A lone phenylalanine sits near the C-terminus of the target, a MoaD/ThiS family protein from Thermoprotei. It marks one edge of a site made of nonpolar strand residues, bordered by loops and charged side chains. An 80-residue minibinder meets this surface mainly through its first two helices.

Target sequence: MRLELITPTTGRVVKEVVLKGTVKLSDVVDAVFNELGVKMRYSDLEPYYLVVINGKQLEEGVRWDIIYLDDDDYVVIIPFASGG

Starting binder: MSEKQIQNFFADIFDAFKRIGVSPDENFKIVRKTFETMMAEGSFIERLIYKRGLRKAAKEKRGDLTEDLYNKLIQLVDSH

The predicted pose of the binder on its target:
């Protein structure tokens, strides 16, 4: 699967992740951070970022730990600063 | 944040949404929310940079946008 993070400060970061079966969005984000050496977890982004999965925005307020991805999925994460 | 960084930010979003197949309506909904959140939190100077950055990104990627989406983005910028 492919995860794209786009922010004004870091620019565009693209990561390809091989999934065996289905995996939680929260776990994919945490794995990407670990690979990049970023000392953050998915919960640090969840209140402040929009998620687009396969061309459709994940509704605001939906928890990332109940969203499951497979190896064919394409995820884009962008900031919107909605909670401060 | 420079105007160029903001232009590149919105341009990268438009490129990503083209690749992933985001509809024009969903594209506008997301970009408007992102832009309005930035405008609500920005200083006077930052808001000028955000407006110019989004306008330039829309112009840069105009060939990838529907005419309706492009016009909505320009109207969004002009309304602030």
């Amino acid at each position: 699967m492919r995860l794209e993070l786009i922010t004004p400060t870091t620019g565009r970061v693209v990561k390809e992740v091989v999934l065996k079966g289905t995996v939680k969005l929260s776990d994919v984000v945490d794995a990407v951070f670990n690979e990049l050496g970023v000392k953050m977890r998915y919960s640090d982004l969840e209140p402040y970022y929009l998620v687009v999965i396969n061309g459709k925005q994940l509704e605001e307020g939906v928890r990332w730990d109940i969203i499951y991805l497979d190896d064919d999925d394409y995820v884009v994460i962008i900031p919107f600063a909605s909670g401060g | 944040m420079s105007e160029k960084q903001i232009q590149n930010f919105f341009a990268d979003i438009f490129d990503a949404f083209k690749r992933i197949g985001v509809s024009p309506d969903e594209n506008f909904k997301i970009v408007r929310k992102t832009f309005e959140t930035m405008m609500a939190e920005g200083s006077f100077i930052e808001r000028l940079i955000y407006k110019r950055g989004l306008r330039k990104a829309a112009k840069e990627k105009r060939g990838d946008l529907t005419e309706d989406l492009y016009n909505k983005l320009i109207q969004l910028v002009d309304s602030h």

All structures and effects on binding described here are computed predictions, with no laboratory measurement behind them. Each step mutates the current lead, the best binder so far, and is judged against it. Mutated positions always belong to the binder.

## Step 1: position 9

The first mutation is F to D at position 9, in helix 1, where the phenylalanine rests against target I6, T7, P8 and P79. In comparison to the starting binder, the variant shows a large loss of predicted affinity. It has no reliable placement on the target, probably because a small, charged group cannot replace a ring among mostly nonpolar neighbours. F9 stays.

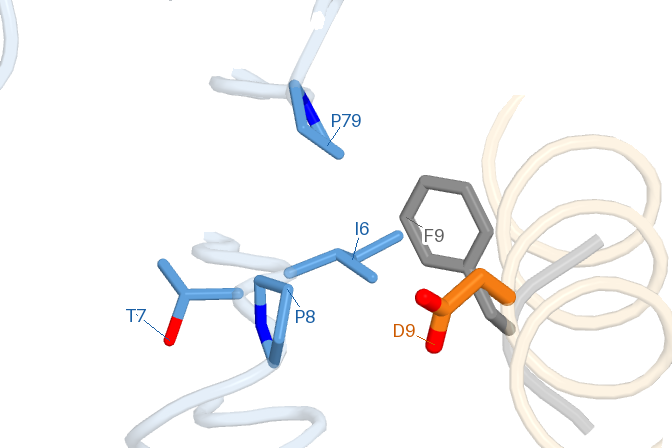
F to D at position 9, with the old side chain in gray, the new one in orange and target I6, T7, P8 and P79 in blue. Here and below, any dashes link polar atoms that lie close in one sampled model; the description keeps to bonds found in a majority of the models.

## Step 2: positions 13 and 22

This step combines I to V at position 13 with V to L at position 22. Binder I13, in helix 1, touches target I6 and I78, while V22, in the following loop, meets target G55. The prediction flags the pair as probably much looser than the current lead. No dependable complex emerges. Lost bulk at 13 or crowding at 22 could be responsible, and both mutations are dropped.

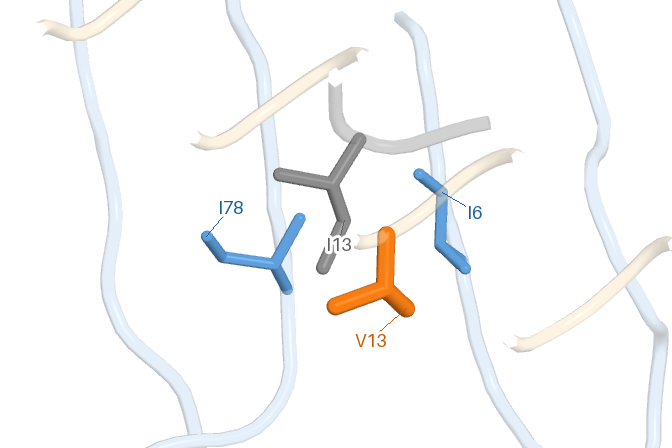
I to V at position 13, beside target I6 and I78.

## Step 3: position 12

D to N at position 12 neutralizes a helix 1 residue lying against target I6 and R12. The sequence containing it is predicted to bind much more tightly and becomes the current lead. The asparagine keeps the contact with target I6 but loses that with R12, which does not explain the gain. One possibility is that an amide is easier than a carboxylate to shield from water beside an isoleucine.

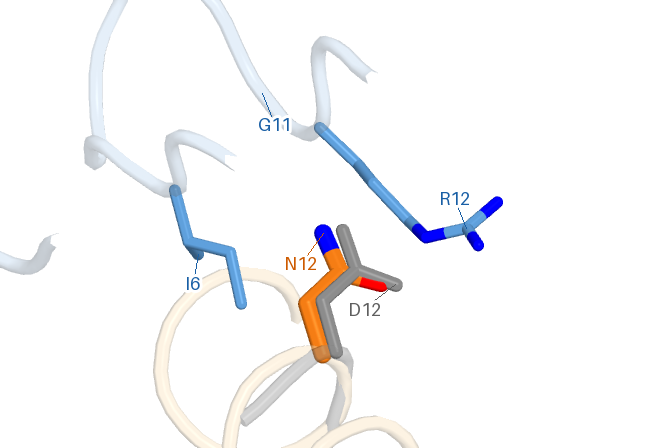
D to N at position 12, with target I6, G11 and R12.

## Step 4: position 20

I to Q at position 20 alters the end of helix 1, where the isoleucine contacts target V52, G55, Y74 and V76. Compared with the current lead, this binder shows a gain in predicted affinity, and the mutation is carried forward. Glutamine retains those neighbours and adds hydrogen bonds to the backbone of target V52 and Y74. Its flexible chain may fit here better than a β-branched one, though the worth of the hydrogen bonds themselves is uncertain.

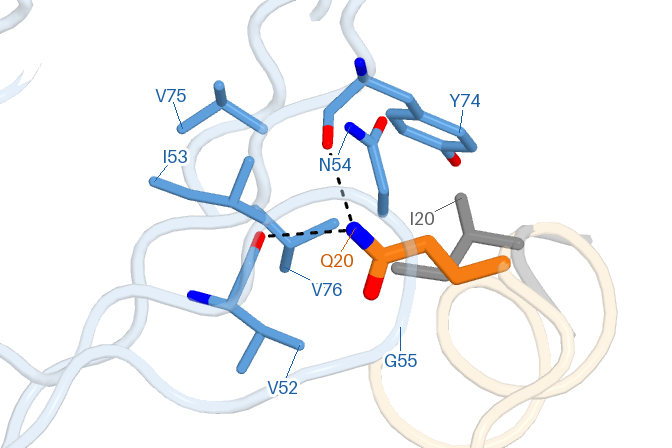
I to Q at position 20, among target V52, G55, Y74 and V76.

## Step 5: position 5

Q to W at position 5 replaces a helix 1 residue that only grazes target P8 and T9. The mutation is flagged in the prediction as probably far looser, and it is set aside. Tryptophan merely brushes target P8 and G11, while binder I6 loses a contact with target P8 that it has held since step 4. The bulky ring may disturb its neighbour's fit while offering little in return.

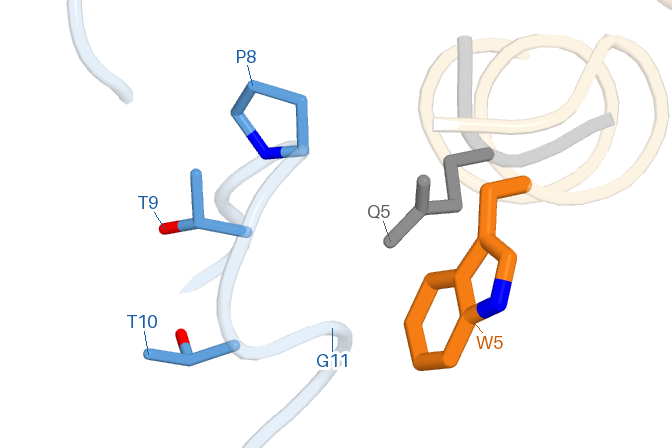
Q to W at position 5, near target P8, T9, T10 and G11.

## Step 6: position 9

F to L at position 9 puts an aliphatic side chain in place of the ring touching target I6, T7, P8 and P79. The resulting sequence is expected to bind much more loosely, so F9 remains. Leucine reaches target T7, P8 and P79 but misses target I6, and the binder's own I6 parts from target P8. Hydrophobicity alone seems insufficient without the reach and flat face of a ring.

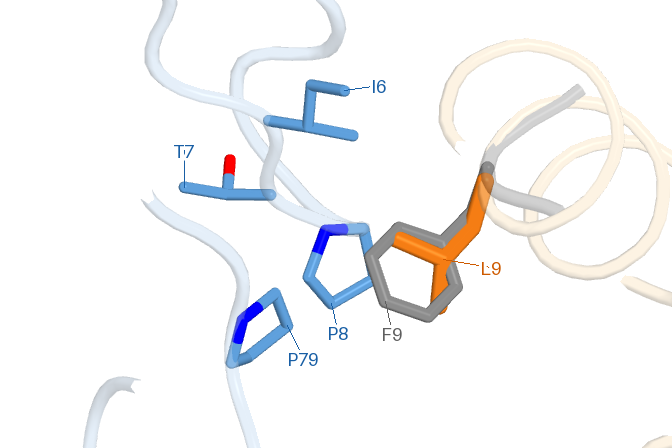
F to L at position 9, with target I6, T7, P8 and P79.

## Step 7: position 6

I to K at position 6 changes the helix 1 residue that leans on target P8. Relative to the current lead, the binder carrying lysine shows a large loss of computed affinity and is discarded. Its position on the target is uncertain. A proline ring offers nonpolar surface and nothing to balance a charge, which plausibly accounts for the preference for isoleucine.

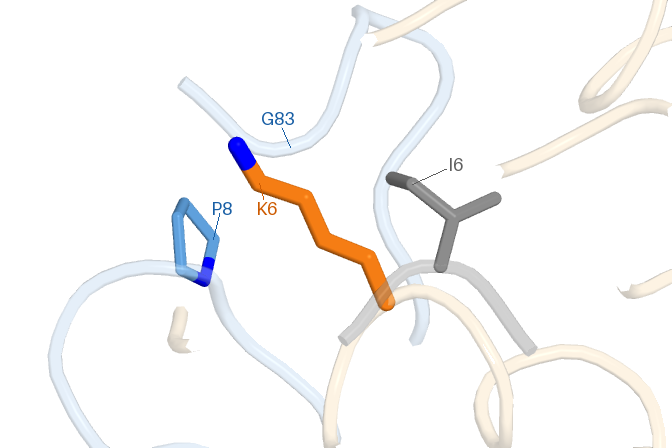
I to K at position 6, with target P8 and G83.

## Step 8: position 1

M to Y at position 1 alters the binder's N-terminal residue, which lies against target P8 and T9. The prediction marks this variant as probably looser, and M1 is retained. Tyrosine touches the same target residues, so the contacts give no clear reason. Flexible methionine may simply adapt to this loop more easily.

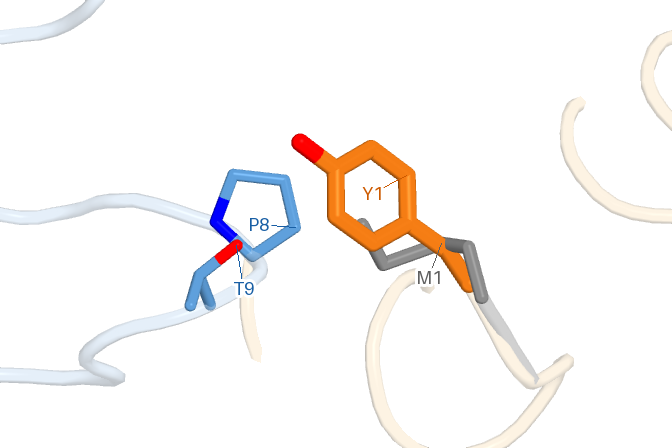
M to Y at position 1, beside target P8 and T9.

## Step 9: position 20

Q to M at position 20 removes the amide that hydrogen-bonds to the backbone of target V52 and Y74, on a side chain also touching G55 and V76. The sequence containing methionine is predicted to bind about as tightly as the current lead, which keeps Q20. Methionine holds the same neighbours and adds target I53 and N54, while binder I13 loses target I6 and binder A16 loses target V76. Broader packing at position 20 may offset the missing hydrogen bonds.

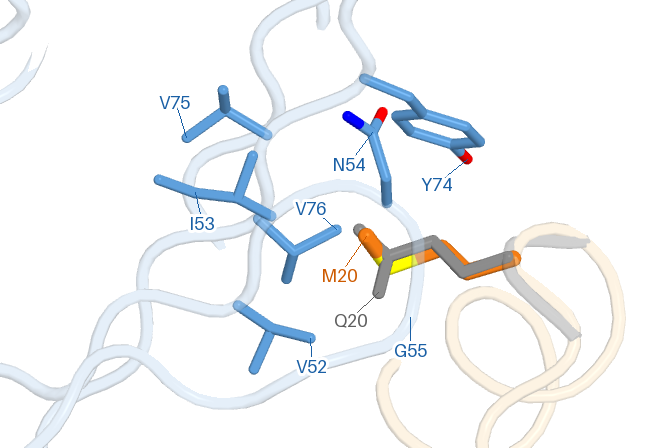
Q to M at position 20, with target V52 through G55 and Y74 through V76.

## Step 10: position 13

I to S at position 13 places a small polar residue where isoleucine meets target I6 and I78. In comparison to the current lead, the variant shows a steep fall in predicted affinity and is not kept. No trustworthy bound arrangement is found. Serine probably leaves a gap over the target's isoleucines, whose side chains cannot hydrogen-bond to its hydroxyl.

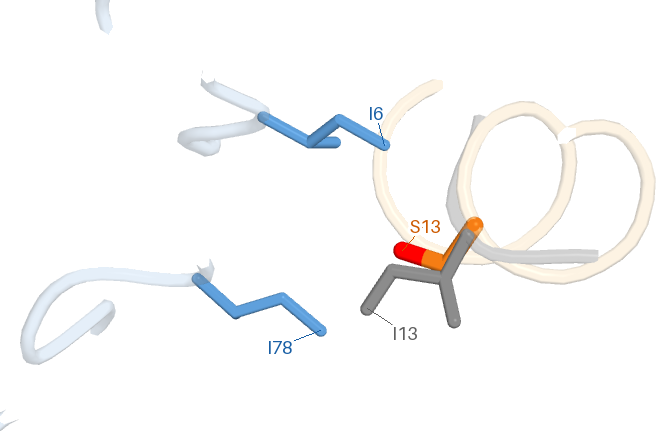
I to S at position 13, with target I6 and I78.

## Step 11: position 16

A to M at position 16 lengthens a helix 1 side chain that sits against target V76. Modelling flags the mutation as probably much looser, and A16 stays. The binder no longer settles into a clear position. The helix likely passes so close to the target's strands here that a long side chain has nowhere to go.

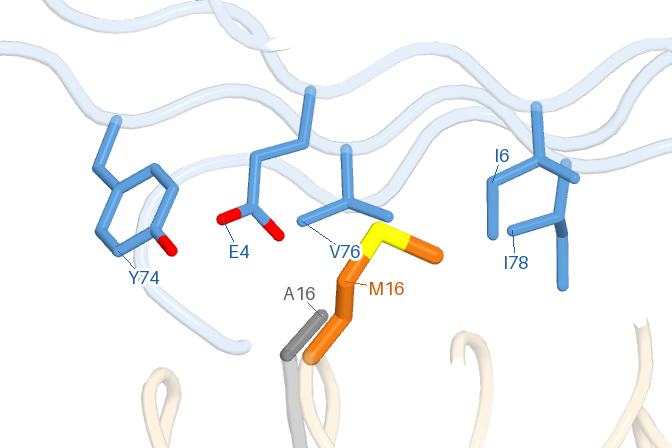
A to M at position 16, facing target E4, I6, Y74, V76 and I78.

## Step 12: position 26

E to Y at position 26 changes a helix 2 residue that hydrogen-bonds to the backbone of target Q57. The sequence containing tyrosine is predicted to bind far more loosely and is dropped. The ring lies against target K56, and the hydrogen bond is gone. That bond may help anchor helix 2 in a way the new contact cannot.

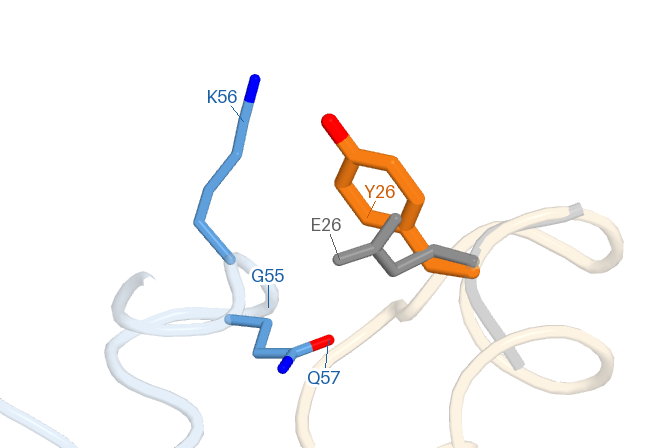
E to Y at position 26, near target G55, K56 and Q57.

## Step 13: positions 16 and 22

A to E at position 16 comes together with V to F at position 22; the old residues touch target V76 and G55, respectively. Against the current lead, this binder shows a large loss of modelled affinity, and neither mutation is kept. No reliable docking results. Both enlarge small residues, and one brings charge to a nonpolar spot, so crowding or charge burial is plausible, but their effects cannot be separated.

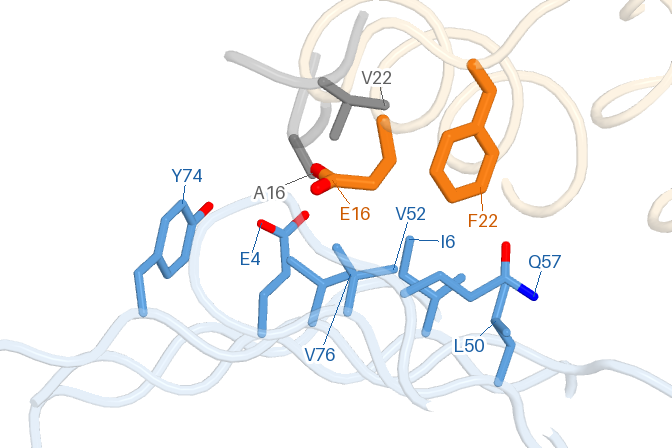
A to E at position 16 and V to F at position 22, with target E4, V52, Q57, Y74 and V76.

## Step 14: position 33

K to W at position 33 replaces a helix 2 lysine that lies along target E60 and F80 and forms a salt bridge with E60. The prediction flags it as probably looser, so K33 remains. Tryptophan keeps these neighbours and adds target L50, but cannot form the salt bridge. The charge pair appears to be worth more than the extra nonpolar surface.

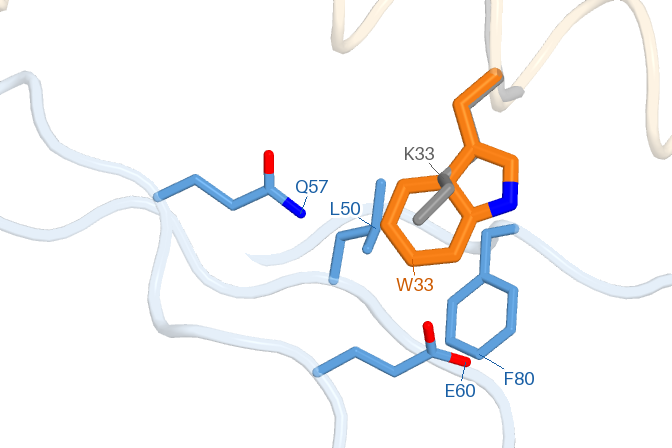
K to W at position 33, with target L50, Q57, E60 and F80.

## Step 15: positions 19 and 34

This step pairs R to E at position 19 with T to I at position 34. Binder R19, in helix 1, forms a salt bridge with target E4 and touches and hydrogen-bonds to Y74, but sits near the like charges of target R2 and R12. Binder T34, in helix 2, only skims target L50, I78 and P79. The sequence containing both mutations is predicted to bind more tightly and becomes the current lead.

Binder E19 forms salt bridges with target R2 and R12 and still touches Y74, although target E4 is now a nearby like charge. Binder I34 settles against target L50 and F80. Elsewhere, binder F9 and F17 gain target I78 and binder I30 gains target L50, while binder N12 loses target I6 and binder A16 loses target V76. Better charge matching and fuller nonpolar packing may each contribute, but neither mutation can be credited alone.

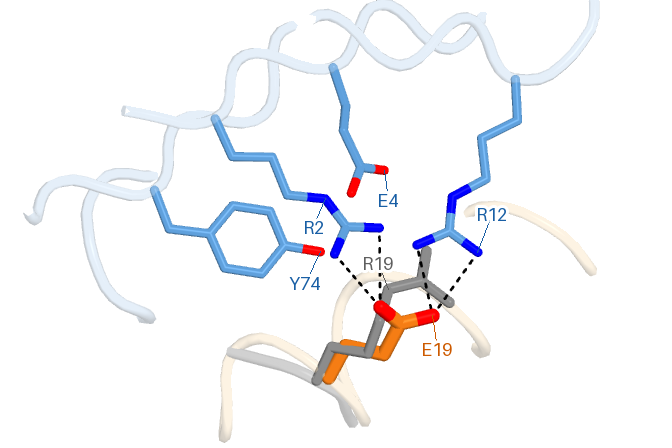
R to E at position 19, with target R2, E4, R12 and Y74.

## Step 16: position 9

F to W at position 9 enlarges the ring that now contacts target I6, T7, P8 and I78. Compared with the current lead, the variant shows essentially no change in predicted affinity, and F9 is retained. Tryptophan keeps those contacts, adds target P79 and hydrogen-bonds to the backbone of target I6. Binder Q20 trades target V76 for N54, and binder I30 gains target V52. Either aromatic ring seems to cover this patch adequately.

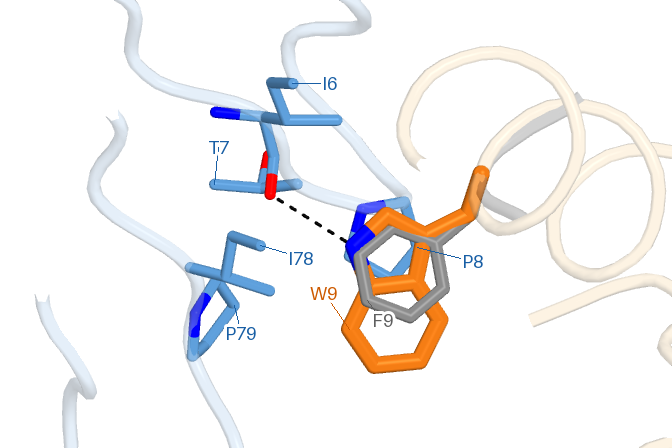
F to W at position 9, among target I6, T7, P8, I78 and P79.

## Step 17: position 9

F to D at position 9 returns in the current lead, where the ring meets target I6, T7, P8 and I78. It is flagged by the prediction as probably far looser and is rejected. As in step 1, the binder cannot be placed with any certainty, suggesting that the mutations gathered since then do not relieve its dependence on an aromatic residue here.

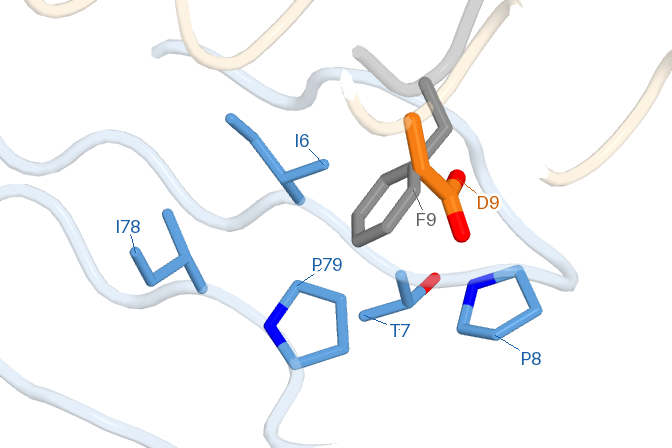
F to D at position 9, with target I6, T7, P8, I78 and P79.

## Step 18: positions 20 and 34

Q to H at position 20 is combined with the reversion I to T at position 34. The glutamine contacts target V52, G55, Y74 and V76, with hydrogen bonds to the backbone of V52 and Y74; the isoleucine touches target L50 and F80. This sequence is expected to bind more loosely, so Q20 and I34 stay.

Histidine hydrogen-bonds to target E4 and keeps only Y74 of the former neighbours, while threonine scarcely reaches target L50, I78, P79 and F80. Binder E19 loses target Y74, binder I30 shifts from target L50 to V52, and binder E26 and K33 gain target K56 and L50, respectively. Thinner packing at either mutated position could explain the loss.

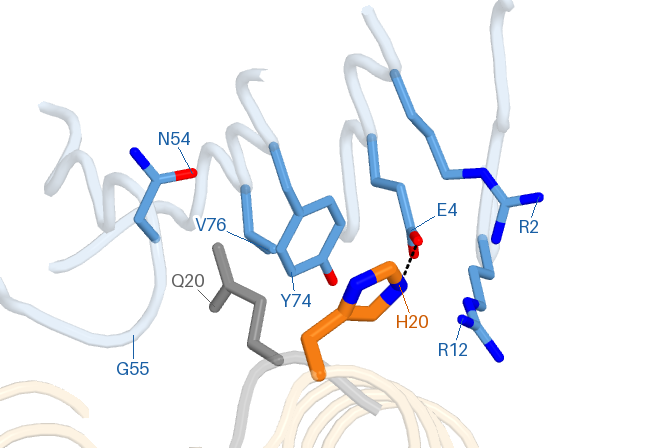
Q to H at position 20, with target E4, N54, G55, Y74 and V76.

## Step 19: position 20

Q to M at position 20 is tried in the current lead, where glutamine still bonds to the backbone of target V52 and Y74 and touches G55 and V76. The binder carrying methionine shows no appreciable change in computed affinity, and Q20 is kept. Methionine contacts target V52, N54, G55, Y74, V75 and V76, and binder I30 gains target V52. This repeated tie suggests that a long, flexible side chain can serve here with or without hydrogen bonds.

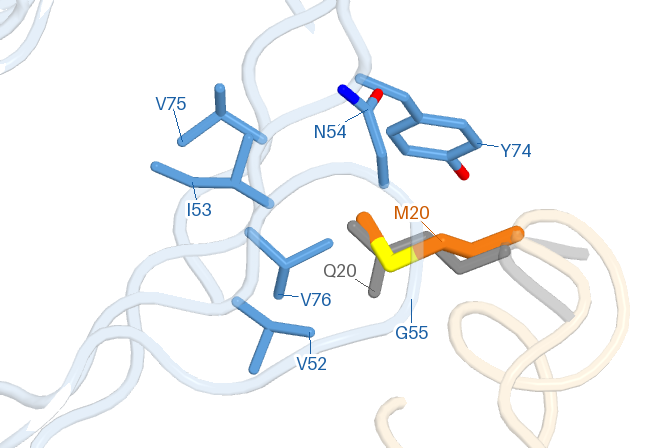
Q to M at position 20, beside target V52, N54, G55, Y74, V75 and V76.

## The final binder and the target's preferences

The best design overall is the lead from step 15, predicted to bind far more tightly than the starting binder. It carries D to N at position 12, R to E at position 19, I to Q at position 20 and T to I at position 34.

Final binder: MSEKQIQNFFANIFDAFKEQGVSPDENFKIVRKIFETMMAEGSFIERLIYKRGLRKAAKEKRGDLTEDLYNKLIQLVDSH

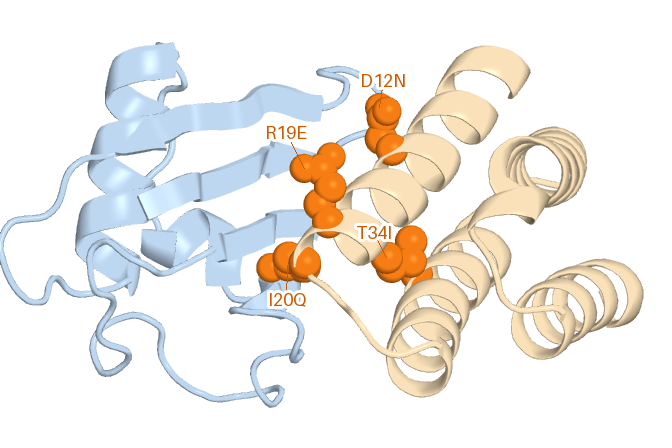
The whole final complex, with the target in pale blue, the binder in pale orange and the side chains that differ from the start as orange spheres.

The predictions favor a closely fitted, largely nonpolar face on helix 1. They call for an aromatic residue, F or W, at position 9 against target I6 through P8, isoleucine at 13 over target I6 and I78, and isoleucine at 6 beside target P8. Position 16 does best as a small alanine, and position 20 suits flexible glutamine or methionine between target V52 and Y74.

Around this core, they favor neutral asparagine over aspartate at 12, glutamate at 26 for the backbone of target Q57, and lysine at 33 opposite target E60. Glutamate at 19, facing target R2 and R12, and isoleucine at 34, against target L50 and F80, are favored as a pair.

The changes to avoid, by the same predictions, are charged or small polar residues at the nonpolar positions 6, 9 and 13, loss of the ring at 9, added bulk at 16, and large aromatic replacements at positions 1, 5, 26 and 33.